# Reviewing a minibinder for a Bacteroidales GTP pyrophosphokinase

The target is a GTP pyrophosphokinase from Bacteroidales, or possibly one domain of it, and the binder is a helical protein of 77 residues.

Target sequence: MLEKALKLAMEAHEGQVDKAGAPYIFHPIRVACRCKNDTERIAALLHDTVEDSDMTPERLLAEGFPRTIVEAVISLTHYDDEKYSDYVRRCSLNAVARAVKIHDLEDNMDISRLKQVTEKDLKRLNKYLVAYRFLLSVGEE

Starting binder: GREKKRKEEKKKLEAKLKKFREEEKKLPEKYGDKVKKGEGAFKELLEFIKEHSKKRDEFHDKLDEEEKKILKEIKSQ

Predicted complex (target, then binder):
């Protein structure tokens, strides 16, 4: 399943770039590398595919991914009309999604890849830091 | 003593974690051109994910075991 997840993620993100101009696929790969097991790694590779491409949860199921992974990807998909804090709370309620989102935020907060930090970047980083601290606190059982 | 030994182990662990993060950050430099050209990057990236994650998991498992040993020693004292 890991091989199929990488293939689909590379297809979904083909031609997409990050803020530094690098192929976007390296973001989900770095997130997956921080995960502790293949379930989390597969979810990490796929976590932006529904949000940023034509991928659907129904297609992920048809490809043979377990419901645990597909539900995590759904939890990780932020809707346009959804408050970011509500989205983050939804991630916290799914153990796989929470683990992936923590590492997603770690990668997104890495400013060393930016040529310059803008005022918009500062607002986004503060939003991410608040979410990161919340997710860490909820999982301390 | 014991404080000094614990401090040195922490520094070694932090250095290894930094190395993992540096390898993760170098992916665009190492594979970026191949990804843009669509040439053979899939197999190399798949192998990177498997090997890097295995090394990271083994390291984290060792860290967790050391922490559990320390906690048991504290509780037994």
């Amino acid at each position: 399943m890991l091989e199929k997840a990488l293939k689909l993620a590379m297809e979904a993100h083909e031609g997409q770039v990050d803020k530094a101009g690098a192929p976007y696929i390296f973001h989900p790969i770095r997130v997956a590398c921080r995960c502790k097991n293949d379930t989390e790694r597969i979810a990490a590779l796929l976590h932006d595919t529904v949000e940023d491409s034509d991928m659907t949860p129904e297609r992920l199921l048809a490809e043979g991914f377990p419901r645990t992974i597909v539900e995590a990807v759904i939890s990780l998909t932020h809707y346009d009309d959804e408050k970011y804090s509500d989205y983050v709370r939804r991630c916290s309620l799914n153990a796989v999604a929470r683990a992936v989102k923590i590492h997603d935020l770690e990668d997104n907060m890495d400013i060393s890849r930016l040529k310059q930090v803008t005022e918009k970047d500062l607002k986004r980083l503060n939003k991410y830091l608040v979410a990161y601290r919340f997710l860490l606190s909820v999982g301390e059982e | 003593g014991r404080e000094k030994k614990r401090k040195e182990e922490k520094k070694k662990l932090e250095a290894k974690l930094k190395k993992f993060r540096e390898e993760e950050k170098k992916l665009p430099e190492k594979y970026g051109d191949k990804v843009k050209k669509g040439e053979g990057a899939f197999k190399e990236l798949l192998e990177f994910i498997k090997e890097h994650s295995k090394k990271r998991d083994e390291f984290h498992d060792k860290l967790d075991e050391e922490e559990k040993k320390i906690l048991k020693e504290i509780k037994s004292q």

The site is mostly helical. On the target, L2, L6, M10, F26, I29 and C33 offer a nonpolar surface, accompanied by the loop residues A22 and P23 and by charged groups including R30, R34, R41 and D110. The binder meets it with helices 1 and 2.

All structures and effects here come from computer predictions of the interface, and none is measured. Each trial edits the baseline, meaning the best binder so far, and is compared with it.

## Helices 1 and 2 on the nonpolar surface

Trial 1 is E24A+L46M+I49A, and the prediction places it far below the baseline. In the starting design, binder E24 forms a salt bridge with target R34, binder L46 rests on target L2, E3 and L6, and binder I49 covers target L6 and I29. The variant has no reliable docked structure. Alanines remove both a charge pair and nonpolar bulk, which plausibly costs binding, but the edits cannot be separated.

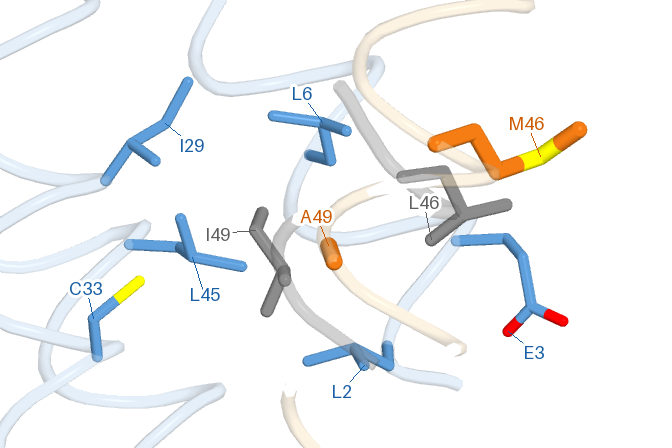
I49A and L46M near target L2, L6 and I29, with old side chains gray, new ones orange and target residues blue. These views use one predicted model apiece and draw its polar contacts as dashes; the text goes by what most predictions agree on, which may be fewer bonds.

Trial 2 is K19E, and predicted affinity is maintained. Neither side chain at this helix 1 position holds a contact with the target, which probably explains why reversing the charge matters so little. The baseline keeps K19.

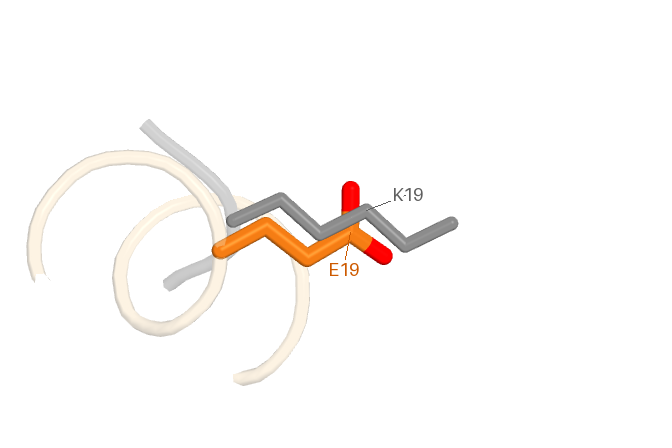
K19E, with no target residue near enough to draw.

Trial 3, F42N+H52Y+R56E, is expected to bind less tightly than the baseline. On helix 2, F42 spans target E3, L6, K7 and M10, whereas asparagine retains only M10. Binder Y52 still touches target C33 and adds a hydrogen bond to target R34. Binder E56 removes a positive charge beside that arginine but only grazes it. Elsewhere, binder K25 loses its salt bridge to target D110. The losses seem to outweigh the sensible local chemistry, with no single edit identifiable as the cause.

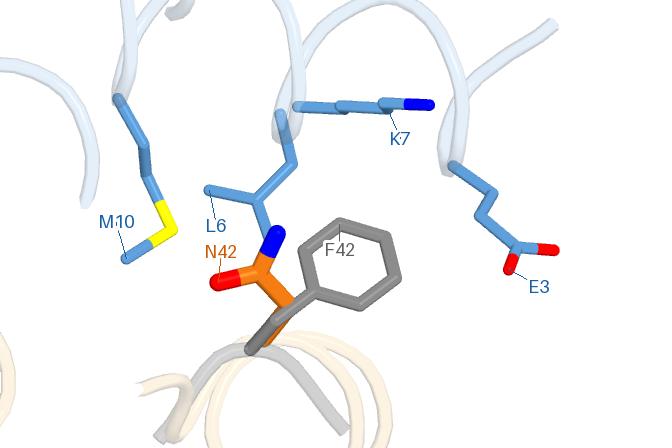
F42N beside target E3, L6, K7 and M10.

Trial 4 is L27Y+K36E+H52F, which the calculation ranks far below the baseline. Binder L27 normally lies on target F26 and I29, binder K36 on target P23, and binder H52 on target C33. No dependable complex emerges after the edits. Larger rings may fit this surface poorly, though the charge reversal could also contribute.

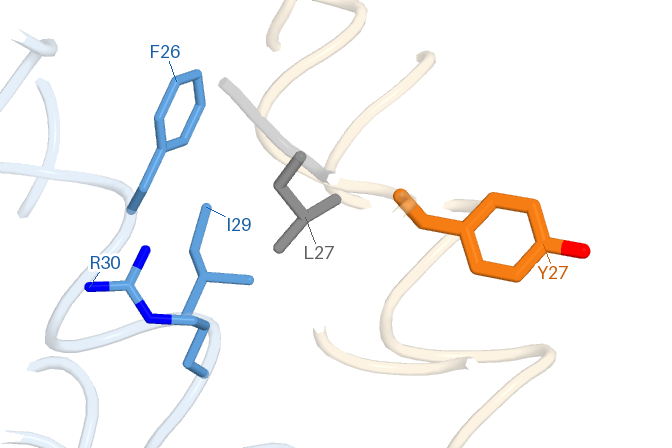
L27Y near target F26, I29 and R30.

Trial 5 is G32F, and predicted affinity falls steeply. Binder G32, in helix 1, just brushes target P23 and F26, and with phenylalanine the binder has no convincing placement. The likely reading is that glycine lets the helix approach closely, leaving no room for a ring. A lightly touching position is not necessarily a cavity to fill.

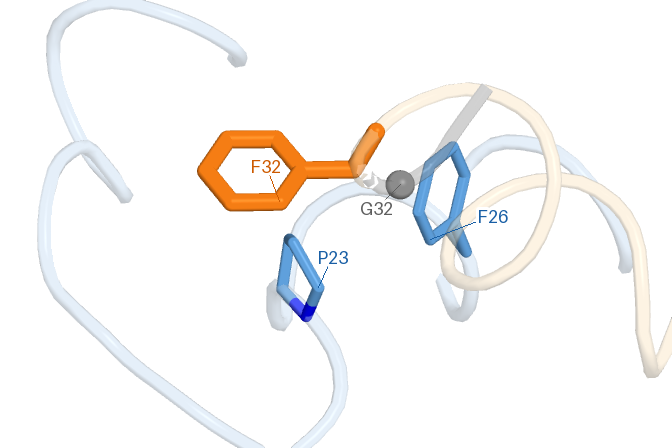
G32F by target P23 and F26, with the variant laid onto the earlier design's pose.

Trial 6 is F42A, which by prediction may well bind as tightly as the baseline. Alanine keeps contact with target K7 and M10 while giving up E3 and L6. Despite its broad footprint, the ring appears dispensable, so its removal alone is an unlikely explanation for trial 3. F42 stays in the baseline.

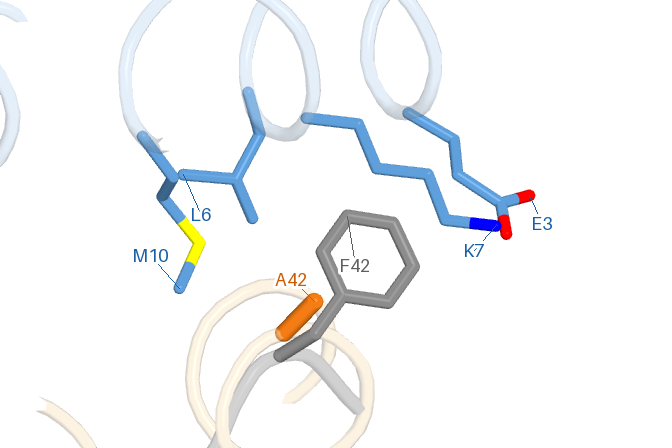
F42A beside target E3, L6, K7 and M10.

## Helix 3 and the target's C-terminal region

Trial 7 is S76L, and the prediction places it above the baseline. Serine near the end of binder helix 3 has no lasting target contact, while leucine just reaches target L136. A nonpolar side chain suits that neighbor and generally favors a helix more than serine does, though so light a touch may not explain the whole gain. S76L enters the baseline.

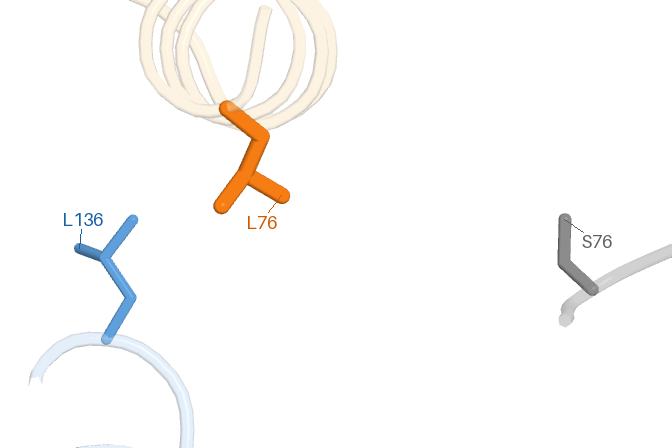
S76L near target L136, with the old binder laid onto the new pose.

## Around target R41 and D110

Trial 8 is R21Y+K36M+S53D, and computed affinity drops sharply. Binder Y21 loses the arginine's faint contact with target R34, and binder M36 keeps target P23 while adding V17. Binder D53 replaces serine's hydrogen bond to target R41 with a salt bridge. Binder K25 also loses a hydrogen bond to target S112. These contacts do not readily explain so large a decline, but they show that a new salt bridge is no guarantee of improvement.

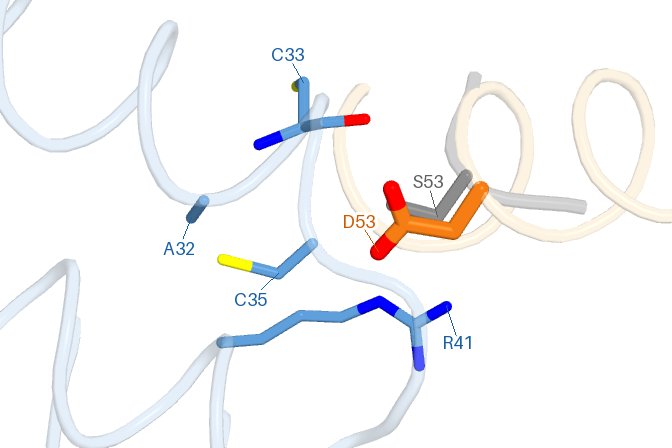
S53D near target A32, C33, C35 and R41.

Trial 9, Y31M+I49P+D57R, is expected to bind far less tightly than the baseline. Beforehand, binder Y31 leans on target F26, binder I49 sits against target L6, I29 and L45, and binder D57 pairs with target R41. The variant yields no trustworthy arrangement. Proline could disrupt helix 2, arginine could repel target R41, and methionine gives up ring-to-ring packing; any of these might contribute.

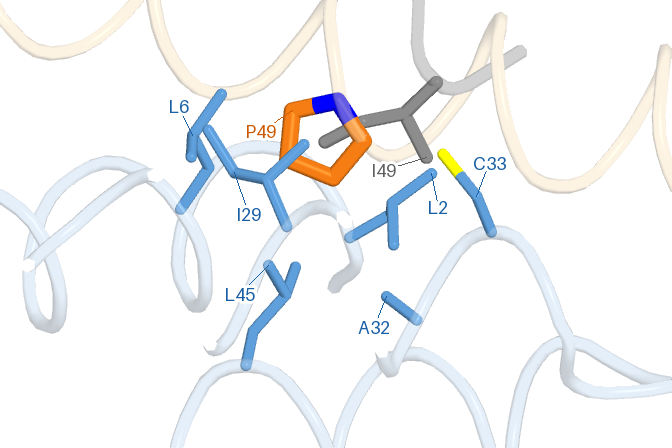
I49P near target L6, I29 and L45, with the variant laid onto the earlier design's pose.

Trial 10 is K25N+D57N+H60Y, which the calculation ranks far above the baseline. Binder K25 has a salt bridge to target D110 and a hydrogen bond to target S112. Its replacement, N25, hydrogen bonds to target D110 and R113 and nestles against the latter. A neutral amide both donates and accepts hydrogen bonds, so it may suit this mixed-charge patch better than lysine.

On helix 2, N57 trades the salt bridge with target R41 for packing against target K36 and a hydrogen bond to its backbone. Binder position 60 has no stable contact as either histidine or tyrosine. Further away, the binder's own K36 gains a hydrogen bond to the backbone of target G21, binder K72 meets target E140, and the backbone of binder L76 bonds to target R133, while binder L27 leaves target I29. The gain belongs to the combination, and all three edits enter the baseline.

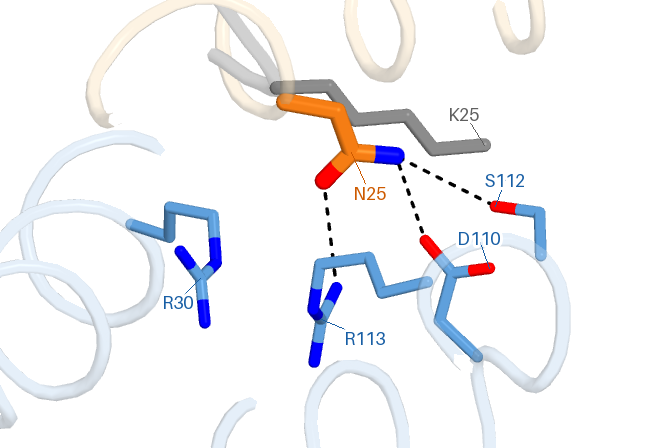
K25N among target R30, D110, S112 and R113.

## The rim and positions beyond it

Trial 11 is F42L, and predicted affinity holds steady. Leucine covers target L6, K7 and M10 but not E3, and binder K36 loses its bond to target G21. As with alanine, the position seems to manage without a ring. The baseline retains F42.

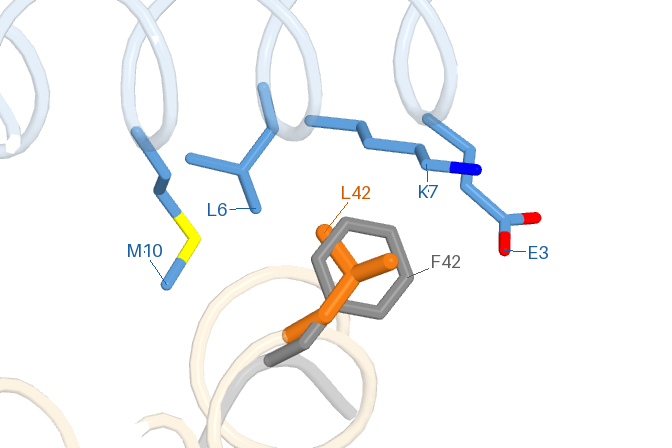
F42L beside target E3, L6, K7 and M10.

Trial 12, D64S, is expected to bind about as tightly as the baseline. This binder loop position makes no persistent target contact before or after, so its charge seems unimportant. The edit is not carried forward.

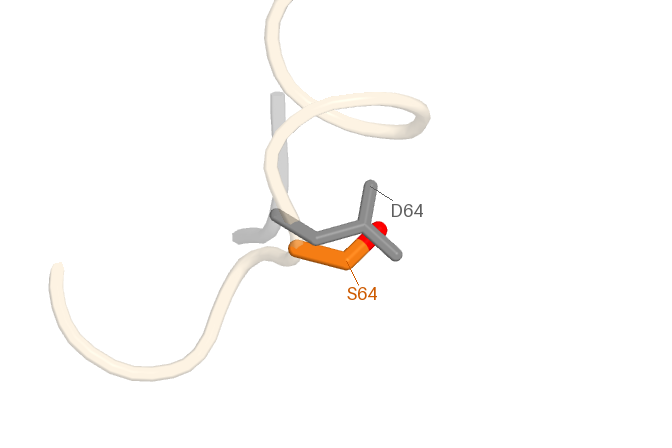
D64S, with no target residue within drawing range.

Trial 13 is H52N, and the prediction puts it level with the baseline. Asparagine preserves the contact with target C33, apparently doing histidine's job. Binder E24 regains target C33 and binder L27 regains target I29, without a clear benefit. H52 stays.

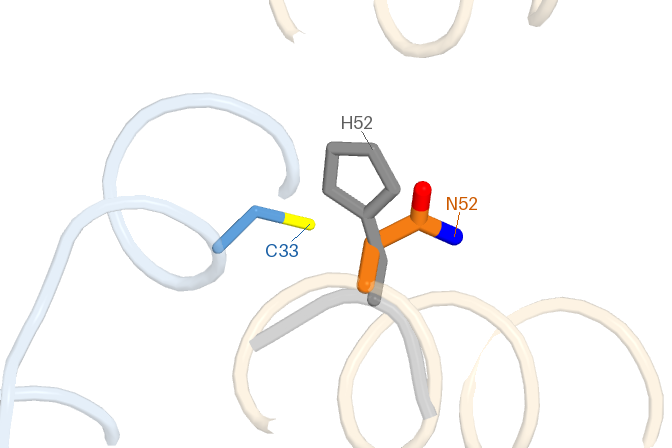
H52N next to target C33.

Trial 14 is E22D, and computed affinity is essentially unchanged. The edit shortens an acidic side chain on helix 1 that does not engage the target in either form. The baseline keeps E22.

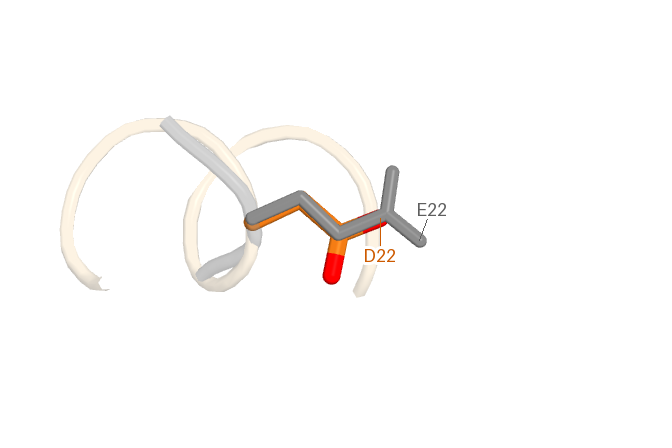
E22D, with no target residue close enough to show.

Trial 15 is A41V, which by prediction may well match the baseline's binding. Neither residue at this binder loop position settles against the target. Neighboring F42 loses target M10, consistent with some latitude at that end of helix 2. A41 is retained.

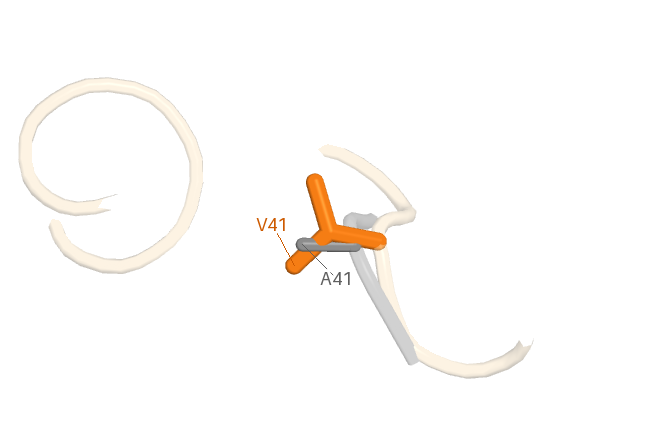
A41V, with no target residue near enough to appear.

Trial 16 is E14K, and the calculation ranks it alongside the baseline. This helix 1 position stays clear of the target with either charge. A salt bridge appears between binder K50 and target E3 but brings no evident gain, and the edit is left out.

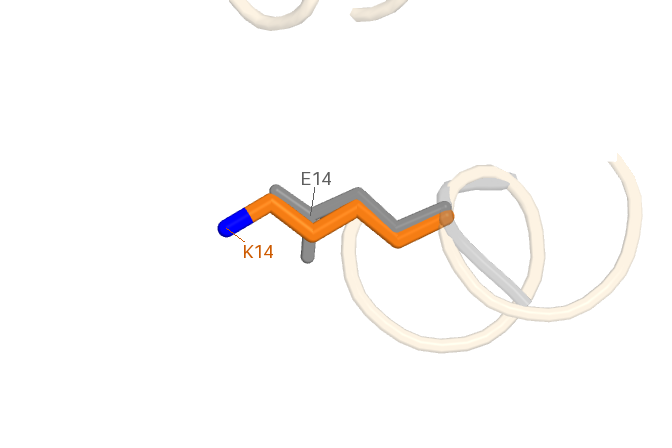
E14K, with no target residue close enough to draw.

## Side chains facing target F26, R34 and R41

Trial 17 is R21Q, and predicted affinity is maintained. Binder R21 only skims target R34 and D110, whereas glutamine forms a hydrogen bond to D110. Binder K72 meanwhile loses its packing on target E140, so the changes may offset each other. R21 stays.

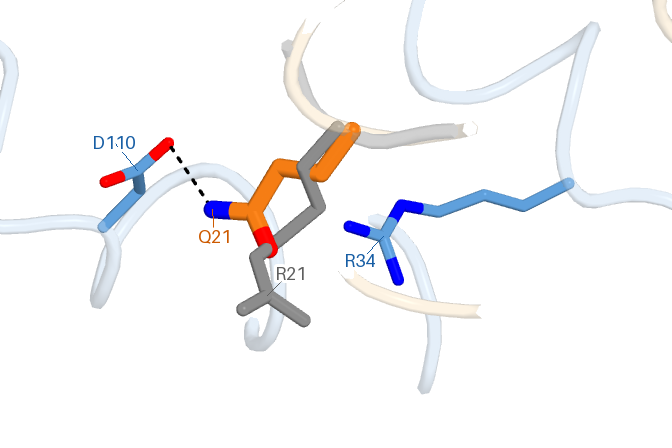
R21Q near target R34 and D110.

Trial 18, L27Y+L46I+S53L, is expected to bind far less tightly than the baseline. Binder Y27 loses leucine's hold on target F26, while binder I46 preserves contact with target L2, E3 and L6. Binder L53 lies against target C33 and R41 but cannot make serine's hydrogen bond. Binder Y31 also leaves target F26, and binder P28 leaves target A22, suggesting that helix 1 is unseated. L27Y also features in trial 4, making it a suspect, though it is never tested alone.

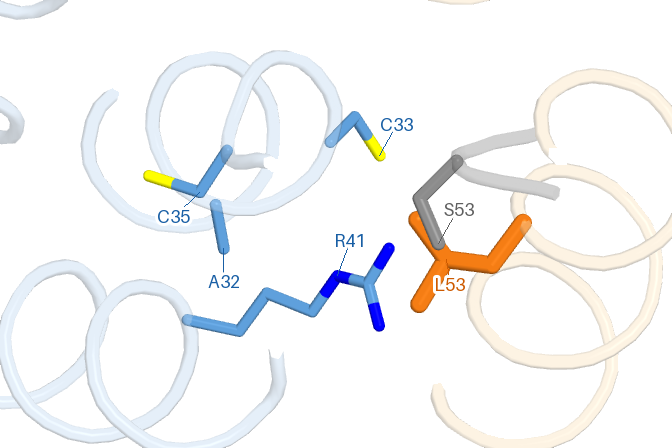
S53L near target A32, C33, C35 and R41.

Trial 19 is F42Y+R56Y+L76I, and the prediction places it below the baseline. Binder Y42 keeps target E3, K7 and M10 but loses L6. Binder Y56 no longer touches target R34, and binder R21 now brings its own positive charge near that arginine. Binder I76 merely grazes target R133 and L136, where leucine has a backbone hydrogen bond and packing, respectively. A looser helix 3 would fit trial 7, but the cause is not isolated.

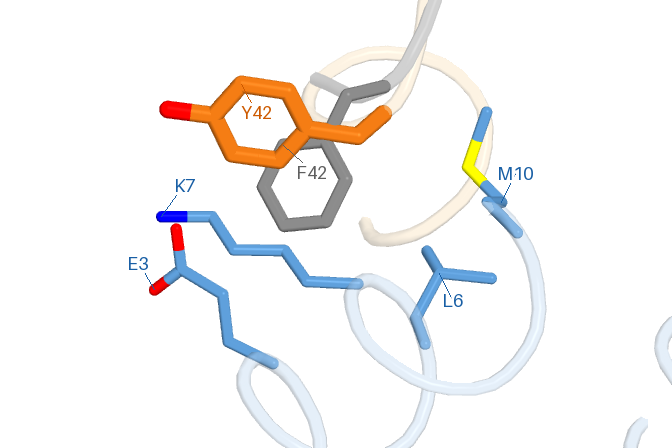
F42Y beside target E3, L6, K7 and M10.

## The assembled interface

The best design is the trial 10 baseline, carrying K25N+D57N+H60Y+S76L. It is predicted to bind far better than the start, with a confidently modelled interface.

Final binder: GREKKRKEEKKKLEAKLKKFREEENKLPEKYGDKVKKGEGAFKELLEFIKEHSKKRNEFYDKLDEEEKKILKEIKLQ

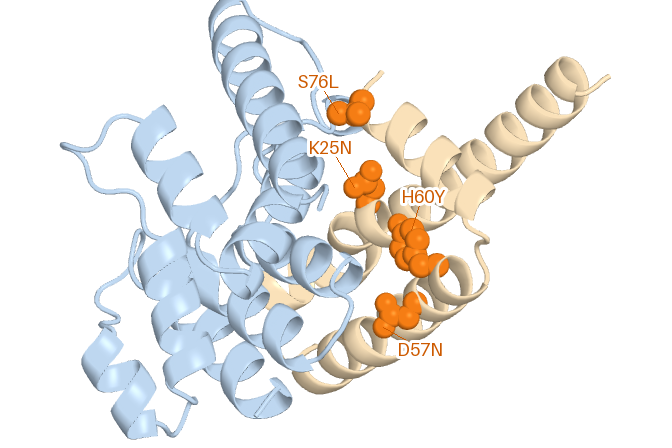
The final complex, with the target pale blue, the binder pale orange and side chains that differ from the start as orange spheres.

## What the target wants from a binder

The predictions favor close nonpolar packing at the center. Binder L27, P28, Y31 and V35 surround target F26, while binder L45, L46 and I49 cover the surface formed by target L2, L6, M10 and I29. Binder position 32 is best left as glycine. Position 42 tolerates alanine or leucine, and position 52 tolerates asparagine.

Around that center, the favored design uses polar side chains: binder E24 pairs with target R34, binder S53 bonds to target R41, binder N25 bridges target D110 and R113, and binder N57 reaches the backbone of target K36. The asparagines are supported only as a group with Y60. On helix 3, leucine at 76 is favored against target L136, and binder K72 and K75 pair with target E140 and E106.

The clearest thing to avoid is a bulky ring at binder position 32. Combined edits also argue, less directly, against tyrosine at 27, alanine or proline at 49, and replacing S53 or R56, even though R56 sits beside a like charge. The isolated edits at binder positions 14, 19, 22, 41 and 64, all out of contact with the target, offer no predicted gain.